Designing a minibinder against a HigA family antidote protein

The site on this target, an addiction module antidote protein of the HigA family from Alphaproteobacteria, posed a problem of mixed chemistry. Its helices presented aromatic and aliphatic side chains among charged and polar ones, so a binder had to cover greasy surface without leaving polar groups buried and unpaired.

Target sequence: MSEGQLAKRLDVPRTRIERLTKQTTSLTVDTALRLSRFFGTTPEYWLNMQSSYDLANANVDVSAIKPLEMV

Starting binder: PLLLHSSSEEKDKKIDKLIQELKKKVQEDEKNGGANGVLNYKIFLKMLKKILELDAAEAPADDEDEDDDEDEAAERAALAKRQHQ

Predicted starting complex, target first:
């Protein structure tokens, strides 16, 4: 059996999956489409999971931004 | 037979079983709304990691990872912000 059986089935380099597992890269739309087809889910499922993860780990200071005031 | 080293077939069966388990978990999570994205994503990533490790067991564990300029840039930025050192 050749290496990267999962990577081969997804038609991506093994390193893309490895970087996802390390969370050194974000899950892209390309990867979401491939995962959705492979696992039988929607692409939105994957993107929503990554977005939730990113929000939980976000370290962005927005205190200088004032909310838009209504008239 | 022993002469053919059936370990490759055992790995394929293990990998396929893990992939099927992963499929079930993912489909169940989607049906439940996926509200626990952070927790479920961590589990998904851990299962992916196990599958990659099983795939690598027959291959040398050499440094075959591609260098990523994006990762390198992030490391340089982190070092720069630590200039007090």
């Amino acid at each position: 059996m050749s290496e990267g059986q999962l990577a081969k089935r997804l038609d991506v380099p093994r390193t893309r999956i490895e970087r996802l597992t390390k969370q050194t890269t974000s899950l892209t739309v390309d990867t979401a489409l491939r995962l959705s087809r492979f696992f039988g889910t929607t692409p939105e499922y994957w993107l929503n999971m990554q977005s939730s993860y990113d929000l939980a780990n976000a370290n962005v200071d927005v205190s200088a931004i004032k909310p838009l005031e209504m008239v | 037979p022993l002469l053919l080293h059936s370990s490759s077939e055992e790995k394929d069966k293990k990998i396929d079983k893990l992939i099927q388990e992963l499929k079930k978990k993912v489909q169940e999570d989607e049906k439940n709304g996926g509200a626990n994205g952070v927790l479920n994503y961590k589990i998904f990533l851990k299962m992916l990691k196990k599958i990659l490790e099983l795939d690598a067991a027959e291959a040398p564990a050499d440094d075959e990872d591609e260098d990523d300029d994006e990762d390198e840039a992030a490391e340089r930025a982190a070092l720069a912000k630590r200039q007090h050192q």

The starting design, 85 residues long, met the site with its first two helices and served as the first running best. All structures and binding outcomes here were computed, and experiments might tell a different story. Below, target residues are always labelled as such, and all others belong to the binder.

Trial 1. Y41F removed the hydroxyl from a helix 2 tyrosine that hydrogen-bonded to target Q23 and Q50 and lay against target L27, M49 and Y53. The variant's predicted binding paralleled that of the running best, which stayed in place. Phenylalanine touched all the same residues without the hydrogen bonds, suggesting that the hydroxyl added little net benefit.

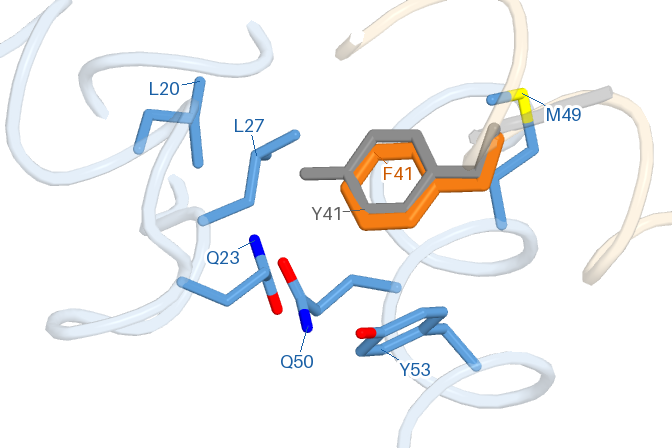
Y41F among target Q23, L27, M49, Q50 and Y53, with the old side chain gray, the new one orange and target residues blue. Throughout, dashed lines are the polar contacts of just the one model drawn; a bond that most other predictions lack is treated as absent in the text.

Trial 2. D12S changed a helix 1 residue that grazed target Q5, and E58D shortened a loop residue with no lasting target contact. The predicted call was no difference. Neither new side chain engaged the target, so there was probably little to gain or lose.

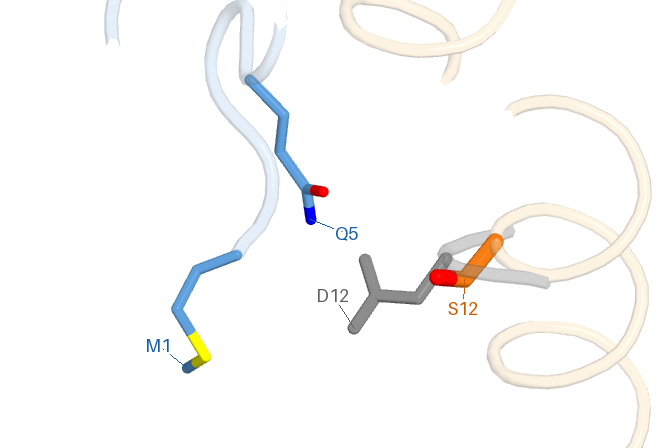
D12S with target M1 and Q5.

Trial 3. Y41L replaced the tyrosine lying between target Q23, L27, M49, Q50 and Y53, while D68E altered a loop residue away from the interface. As I read the prediction, the pair was a non-event for binding. Leucine still reached target M49, Q50 and Y53. V38 and K42 lost their hold on target Y53, but new contacts farther along helix 2 may have compensated.

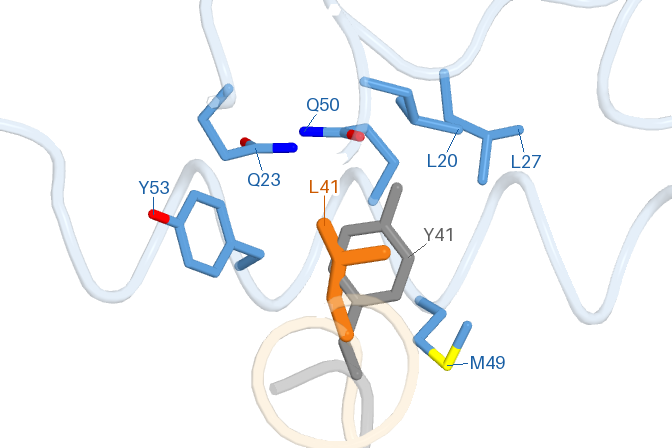
Y41L amid target Q23, L27, M49, Q50 and Y53.

Trial 4. G37P replaced a glycine near the start of helix 2 that only brushed target M49. Once it was introduced, the modelled interaction strengthened, and the variant became the running best. The proline ring rested against target M49 and S52. Proline is often comfortable in a helix's first turn, so it plausibly added nonpolar contact while stiffening a flexible spot.

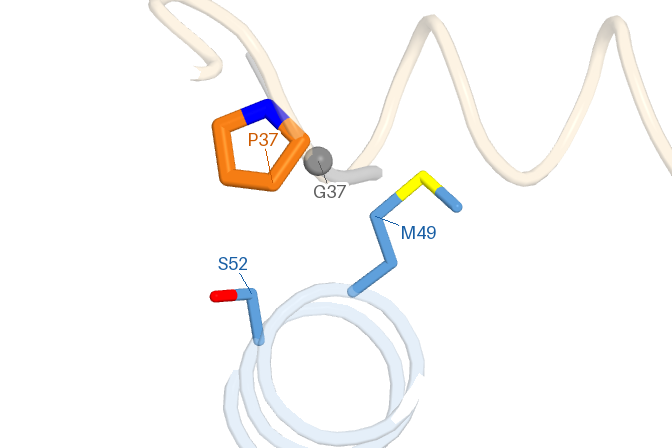
G37P beside target M49 and S52.

Trial 5. L22I changed a helix 1 residue leaning on target F39, and D65E lengthened a loop residue that had no target partner. This variant was predicted to outperform the running best, and both mutations were carried forward. Isoleucine also met target F39, and E65 stayed free. The branched side chain may have fitted the ring better, but the contacts did not explain the gain, and neither mutation was tested alone.

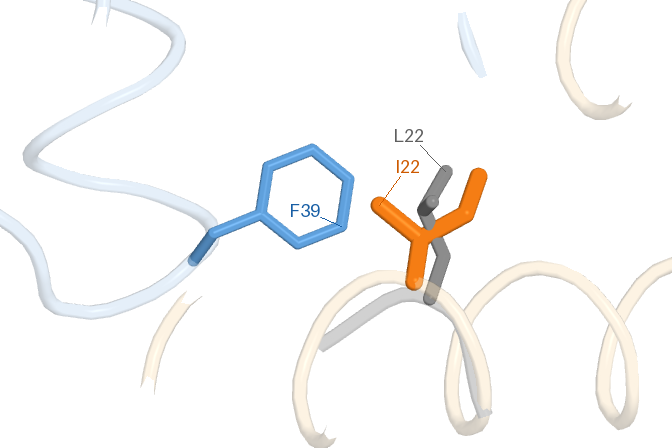
L22I next to target F39.

Trial 6. V38W enlarged a helix 2 valine nestled against target S52, Y53 and A56, and Q85I changed the unengaged last residue. The call, by prediction, was worse, and both were dropped. Tryptophan kept target S52 and Y53 but lost A56. The binder shifted, separating I15 from target Q5 and L52 from target R14. The indole was probably too bulky, although Q85I could not be excluded.

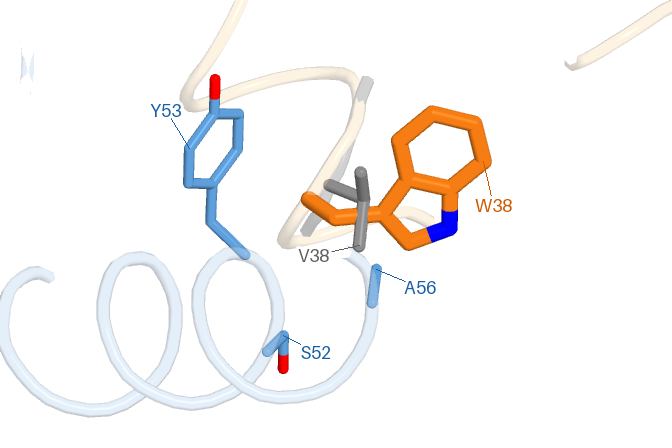
V38W with target S52, Y53 and A56.

Trial 7. V26P put proline into helix 1, where valine touched target F39, T41, Y45 and W46. To my eye, the prediction showed a large loss for binding. Proline retained only target T41 and Y45, the binder moved, and hydrogen bonds from Q27 and E30 to the backbone of target F39 and T42 disappeared. Lacking an amide hydrogen, proline this far into a helix likely distorted it and displaced its neighbours.

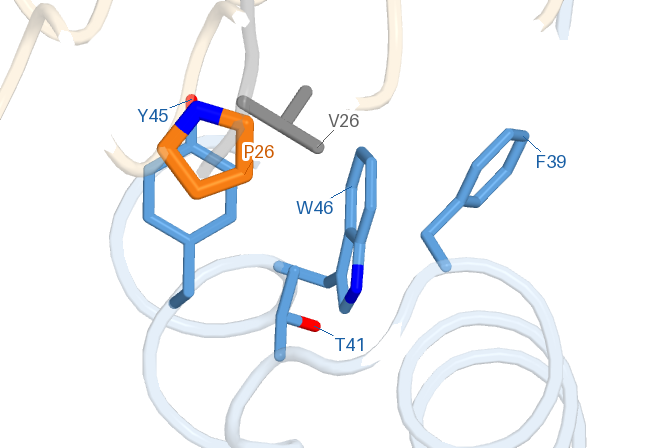
V26P near target F39, T41, Y45 and W46.

Trial 8. D55E lengthened a helix 2 aspartate that touched target G4, hydrogen-bonded to the backbone of target Q5 and formed a salt bridge with target R14. It came with D71E, in helix 3 and clear of the target. With these in place, the computed interaction grew stronger, and both joined the running best. E55 gave up the salt bridge but lay along target G4 and Q5 and bonded to the backbone of both Q5 and L6. Its extra reach was the likelier cause, though it was not separated from D71E.

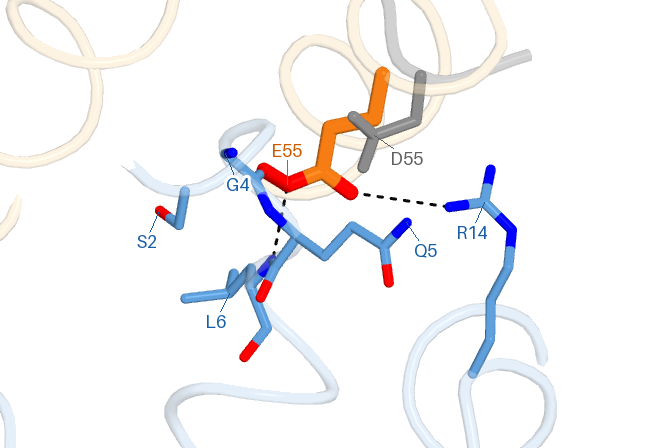
D55E among target G4, Q5, L6 and R14.

Trial 9. K23D replaced a helix 1 lysine that lay against target F39. The variant's predicted binding fell short of the running best. Aspartate still touched the ring, but the binder shifted, V26 left target T41, and Q27 lost its bond to the backbone of target G40. New contacts from D12, D67 and D68 did not make up for this. A short, charged side chain was probably a poor substitute for lysine's methylene chain beside an aromatic ring.

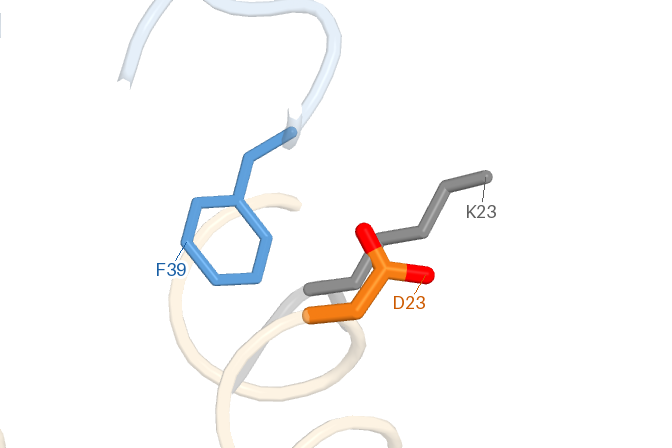
K23D beside target F39.

Trial 10. E55L replaced the glutamate bonded to the backbone of target Q5 and L6, and D63W put tryptophan at an idle loop position. The predicted verdict was far worse. Leucine touched only target Q5, while W63 just skimmed target E18. Losing a carboxylate that could accept backbone hydrogen bonds seemed the main cost, although the tryptophan may have contributed.

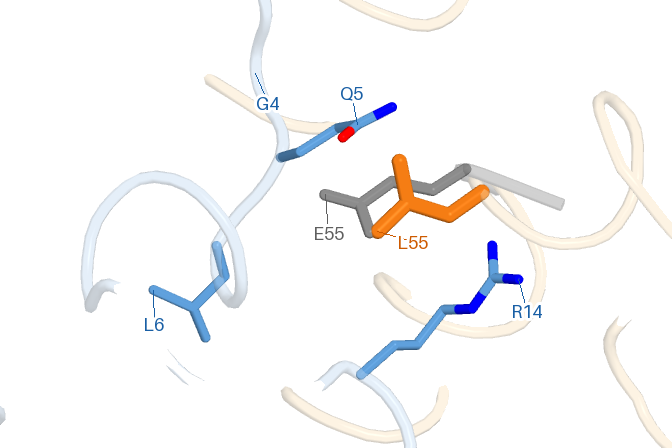
E55L with target G4, Q5, L6 and R14.

Trial 11. E72Q neutralized a helix 3 glutamate that formed a salt bridge with target R19. The way I see it, the mutation made no real difference to predicted binding, and it was not kept. Glutamine found no stable partner, suggesting that the bridge was worth little, as is common for solvent-exposed charge pairs.

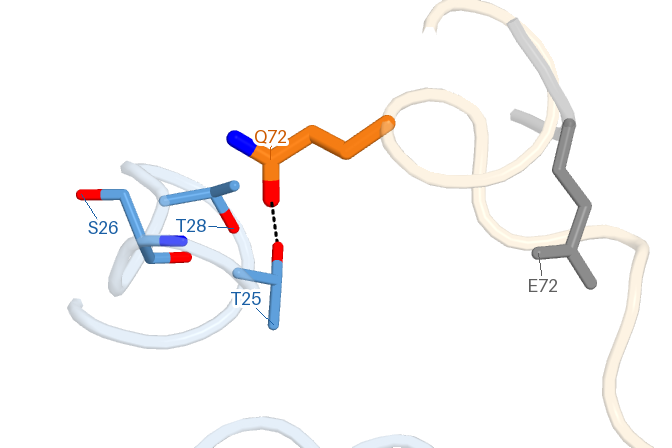
E72Q near target T25, S26 and T28, with the old binder superimposed on the new pose.

Trial 12. I22L and P37G restored the starting residues where isoleucine met target F39 and proline met target M49 and S52. Once both were introduced, the modelled interaction weakened sharply. Leucine still touched target F39, but glycine left target S52 and scarcely reached M49. This agreed with the benefit of proline alone in trial 4, though the share due to position 22 remained unknown.

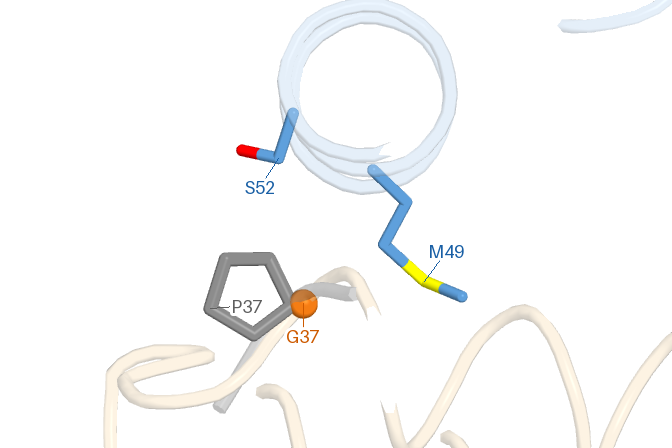
P37G next to target M49 and S52.

Trial 13. K23Y placed an aromatic residue where lysine rested on target F39. The variant was predicted to bind about as well as the running best and was set aside. Tyrosine kept that contact, and as the binder shifted, V26 reached target F39 and L45 reached target L20. Taken with K23D, this suggested that the position needed some nonpolar surface more than a positive charge.

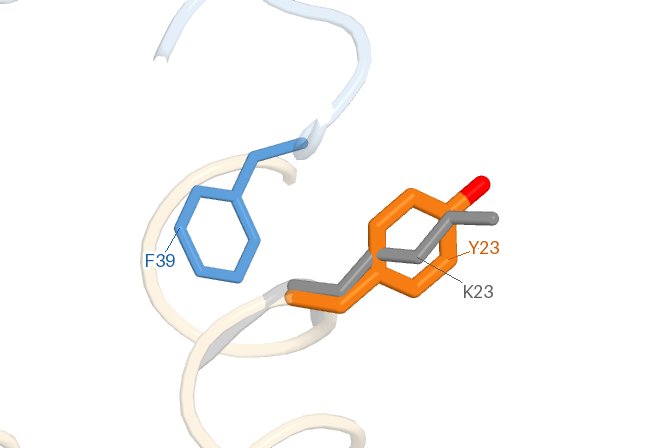
K23Y alongside target F39.

Trial 14. K42P replaced a helix 2 lysine that leaned on target Y53. The computed call was worse. Proline still touched that tyrosine, but V38 lost it, and L48 pulled away from target L6 and I17. Unlike position 37, this one lay beyond the first turn, where proline probably bent the helix.

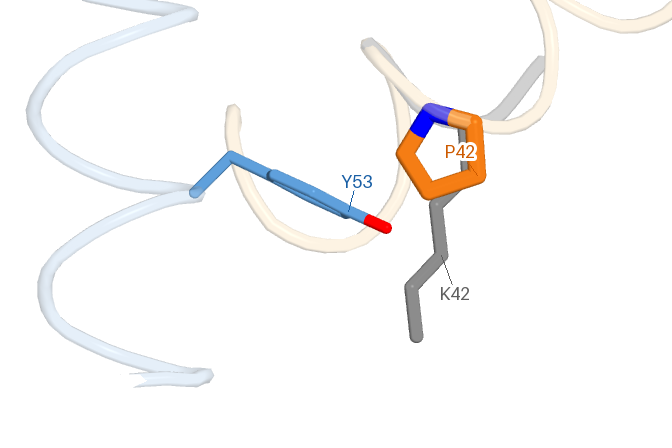
K42P beside target Y53.

Trial 15. Y41R put a charge in place of the tyrosine that bonded to target Q23 and Q50 and touched target L27, M49 and Y53. E66D accompanied it in a loop, away from the target. I read the pair as a predicted loss for binding. Arginine kept the bond to target Q23 and contact with M49 and Y53, but neighbouring P37, V38 and K42 all lost contacts. Since phenylalanine and leucine had been tolerated, a charge in this largely nonpolar patch was the likely problem, though E66D was not ruled out.

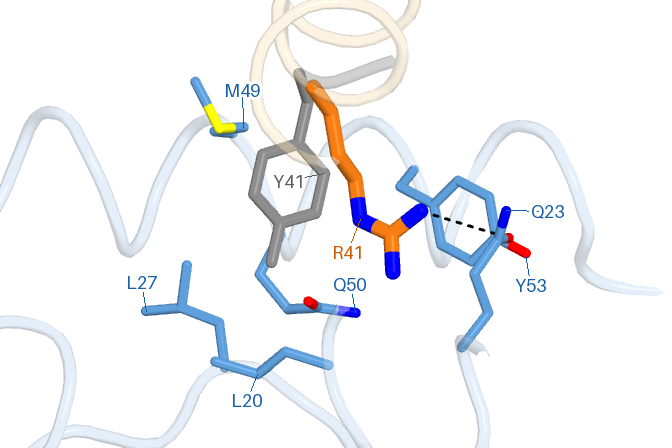
Y41R among target Q23, L27, M49, Q50 and Y53.

Trial 16. L52A trimmed a helix 2 leucine that touched target R14, I17 and E18 and bonded to target R14 through its own backbone. After this change, the predicted interaction persisted essentially unaltered, and leucine was retained. Alanine made no lasting contact, and the binder shifted. L48 and I51 left target L6, while I15, I19 and V26 reached target Q5, L6 and F39, respectively. Helix 1 may thus have recovered what helix 2 lost.

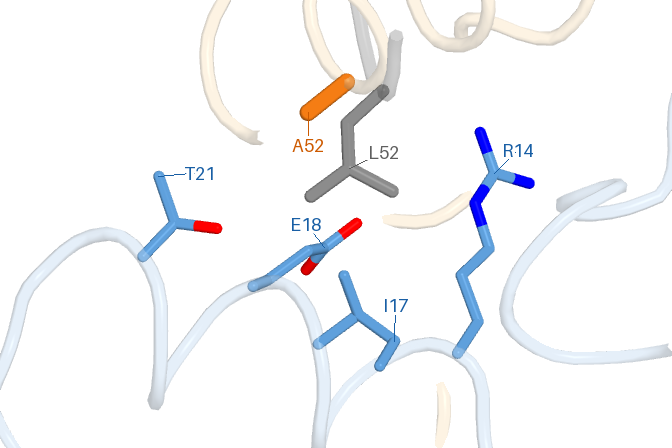
L52A with target R14, I17, E18 and T21.

Trial 17. D68E lengthened a free loop residue, and E72I replaced the glutamate paired with target R19. The variant's modelled binding was on a par with the running best, so neither was adopted. Both new residues stayed off the target, again implying that the salt bridge was dispensable.

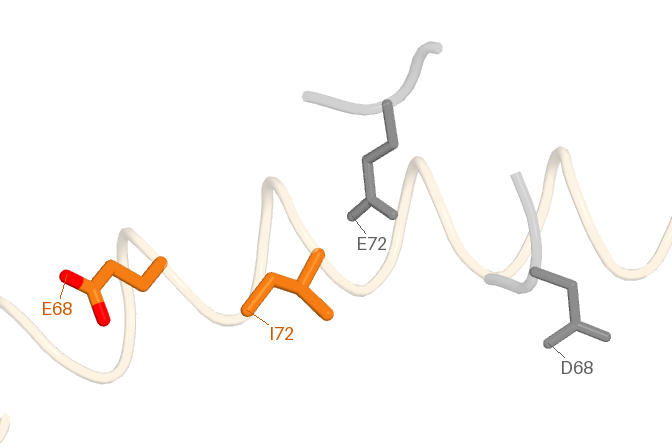
D68E and E72I, with the old binder superimposed on the new pose and no target residue near enough to draw.

Trial 18. V38I added a methyl group to the valine against target S52, Y53 and A56, and E72D shortened the partner of target R19. The predicted call was no difference, leaving the running best unchanged. The binder shifted, but isoleucine kept valine's contacts, while D72 only grazed target R16 and T25. Position 38 apparently had room for a modest enlargement.

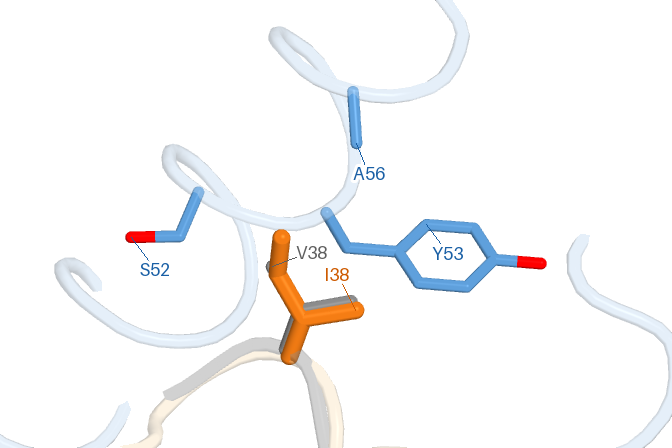
V38I against target S52, Y53 and A56.

The best design overall came from trial 8 and carried L22I, G37P, D55E, D65E and D71E. It was predicted to bind far better than the starting design, and its interface was modelled with confidence.

Final binder: PLLLHSSSEEKDKKIDKLIQEIKKKVQEDEKNGGANPVLNYKIFLKMLKKILELEAAEAPADDEEEDDDEEEAAERAALAKRQHQ

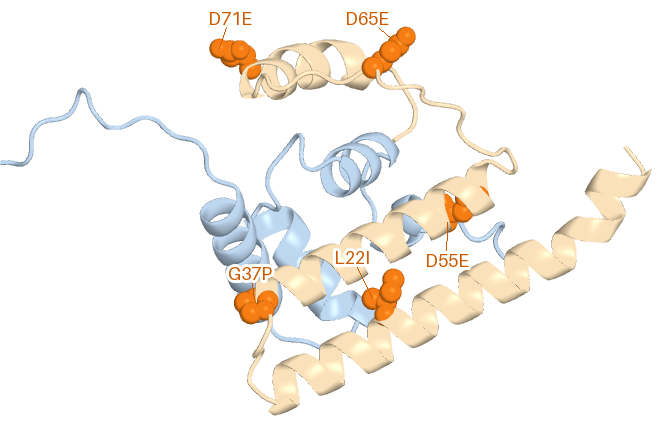
The final complex, with the target pale blue, the binder pale orange and the side chains that differ from the start as orange spheres.

For this target, the predictions favored two unbroken helices with nonpolar faces and polar anchors near their ends. On helix 1, they favored a side chain with nonpolar length at 23 against target F39, and valine at 26 against target Y45 and W46. Isoleucine at 22 belonged to an improved design but was never isolated. Q27, D29 and E30 supplied hydrogen bonds around target F39 to Y45, though they were not varied.

On helix 2, the predictions favored proline at 37 against target M49 and S52, a small branched residue at 38, and an uncharged aromatic or aliphatic residue at 41. Glutamate at 55, able to reach the backbone of target Q5 and L6, was also preferred, on evidence from paired mutations. F44, L48 and I51 provided untested hydrophobic contacts, whereas the leucine at 52 and the salt bridge from 72 appeared expendable. The predictions argued against proline at 26 or 42 and aspartate at 23 and, less certainly because other mutations came with them, against tryptophan at 38, arginine at 41 and leucine at 55.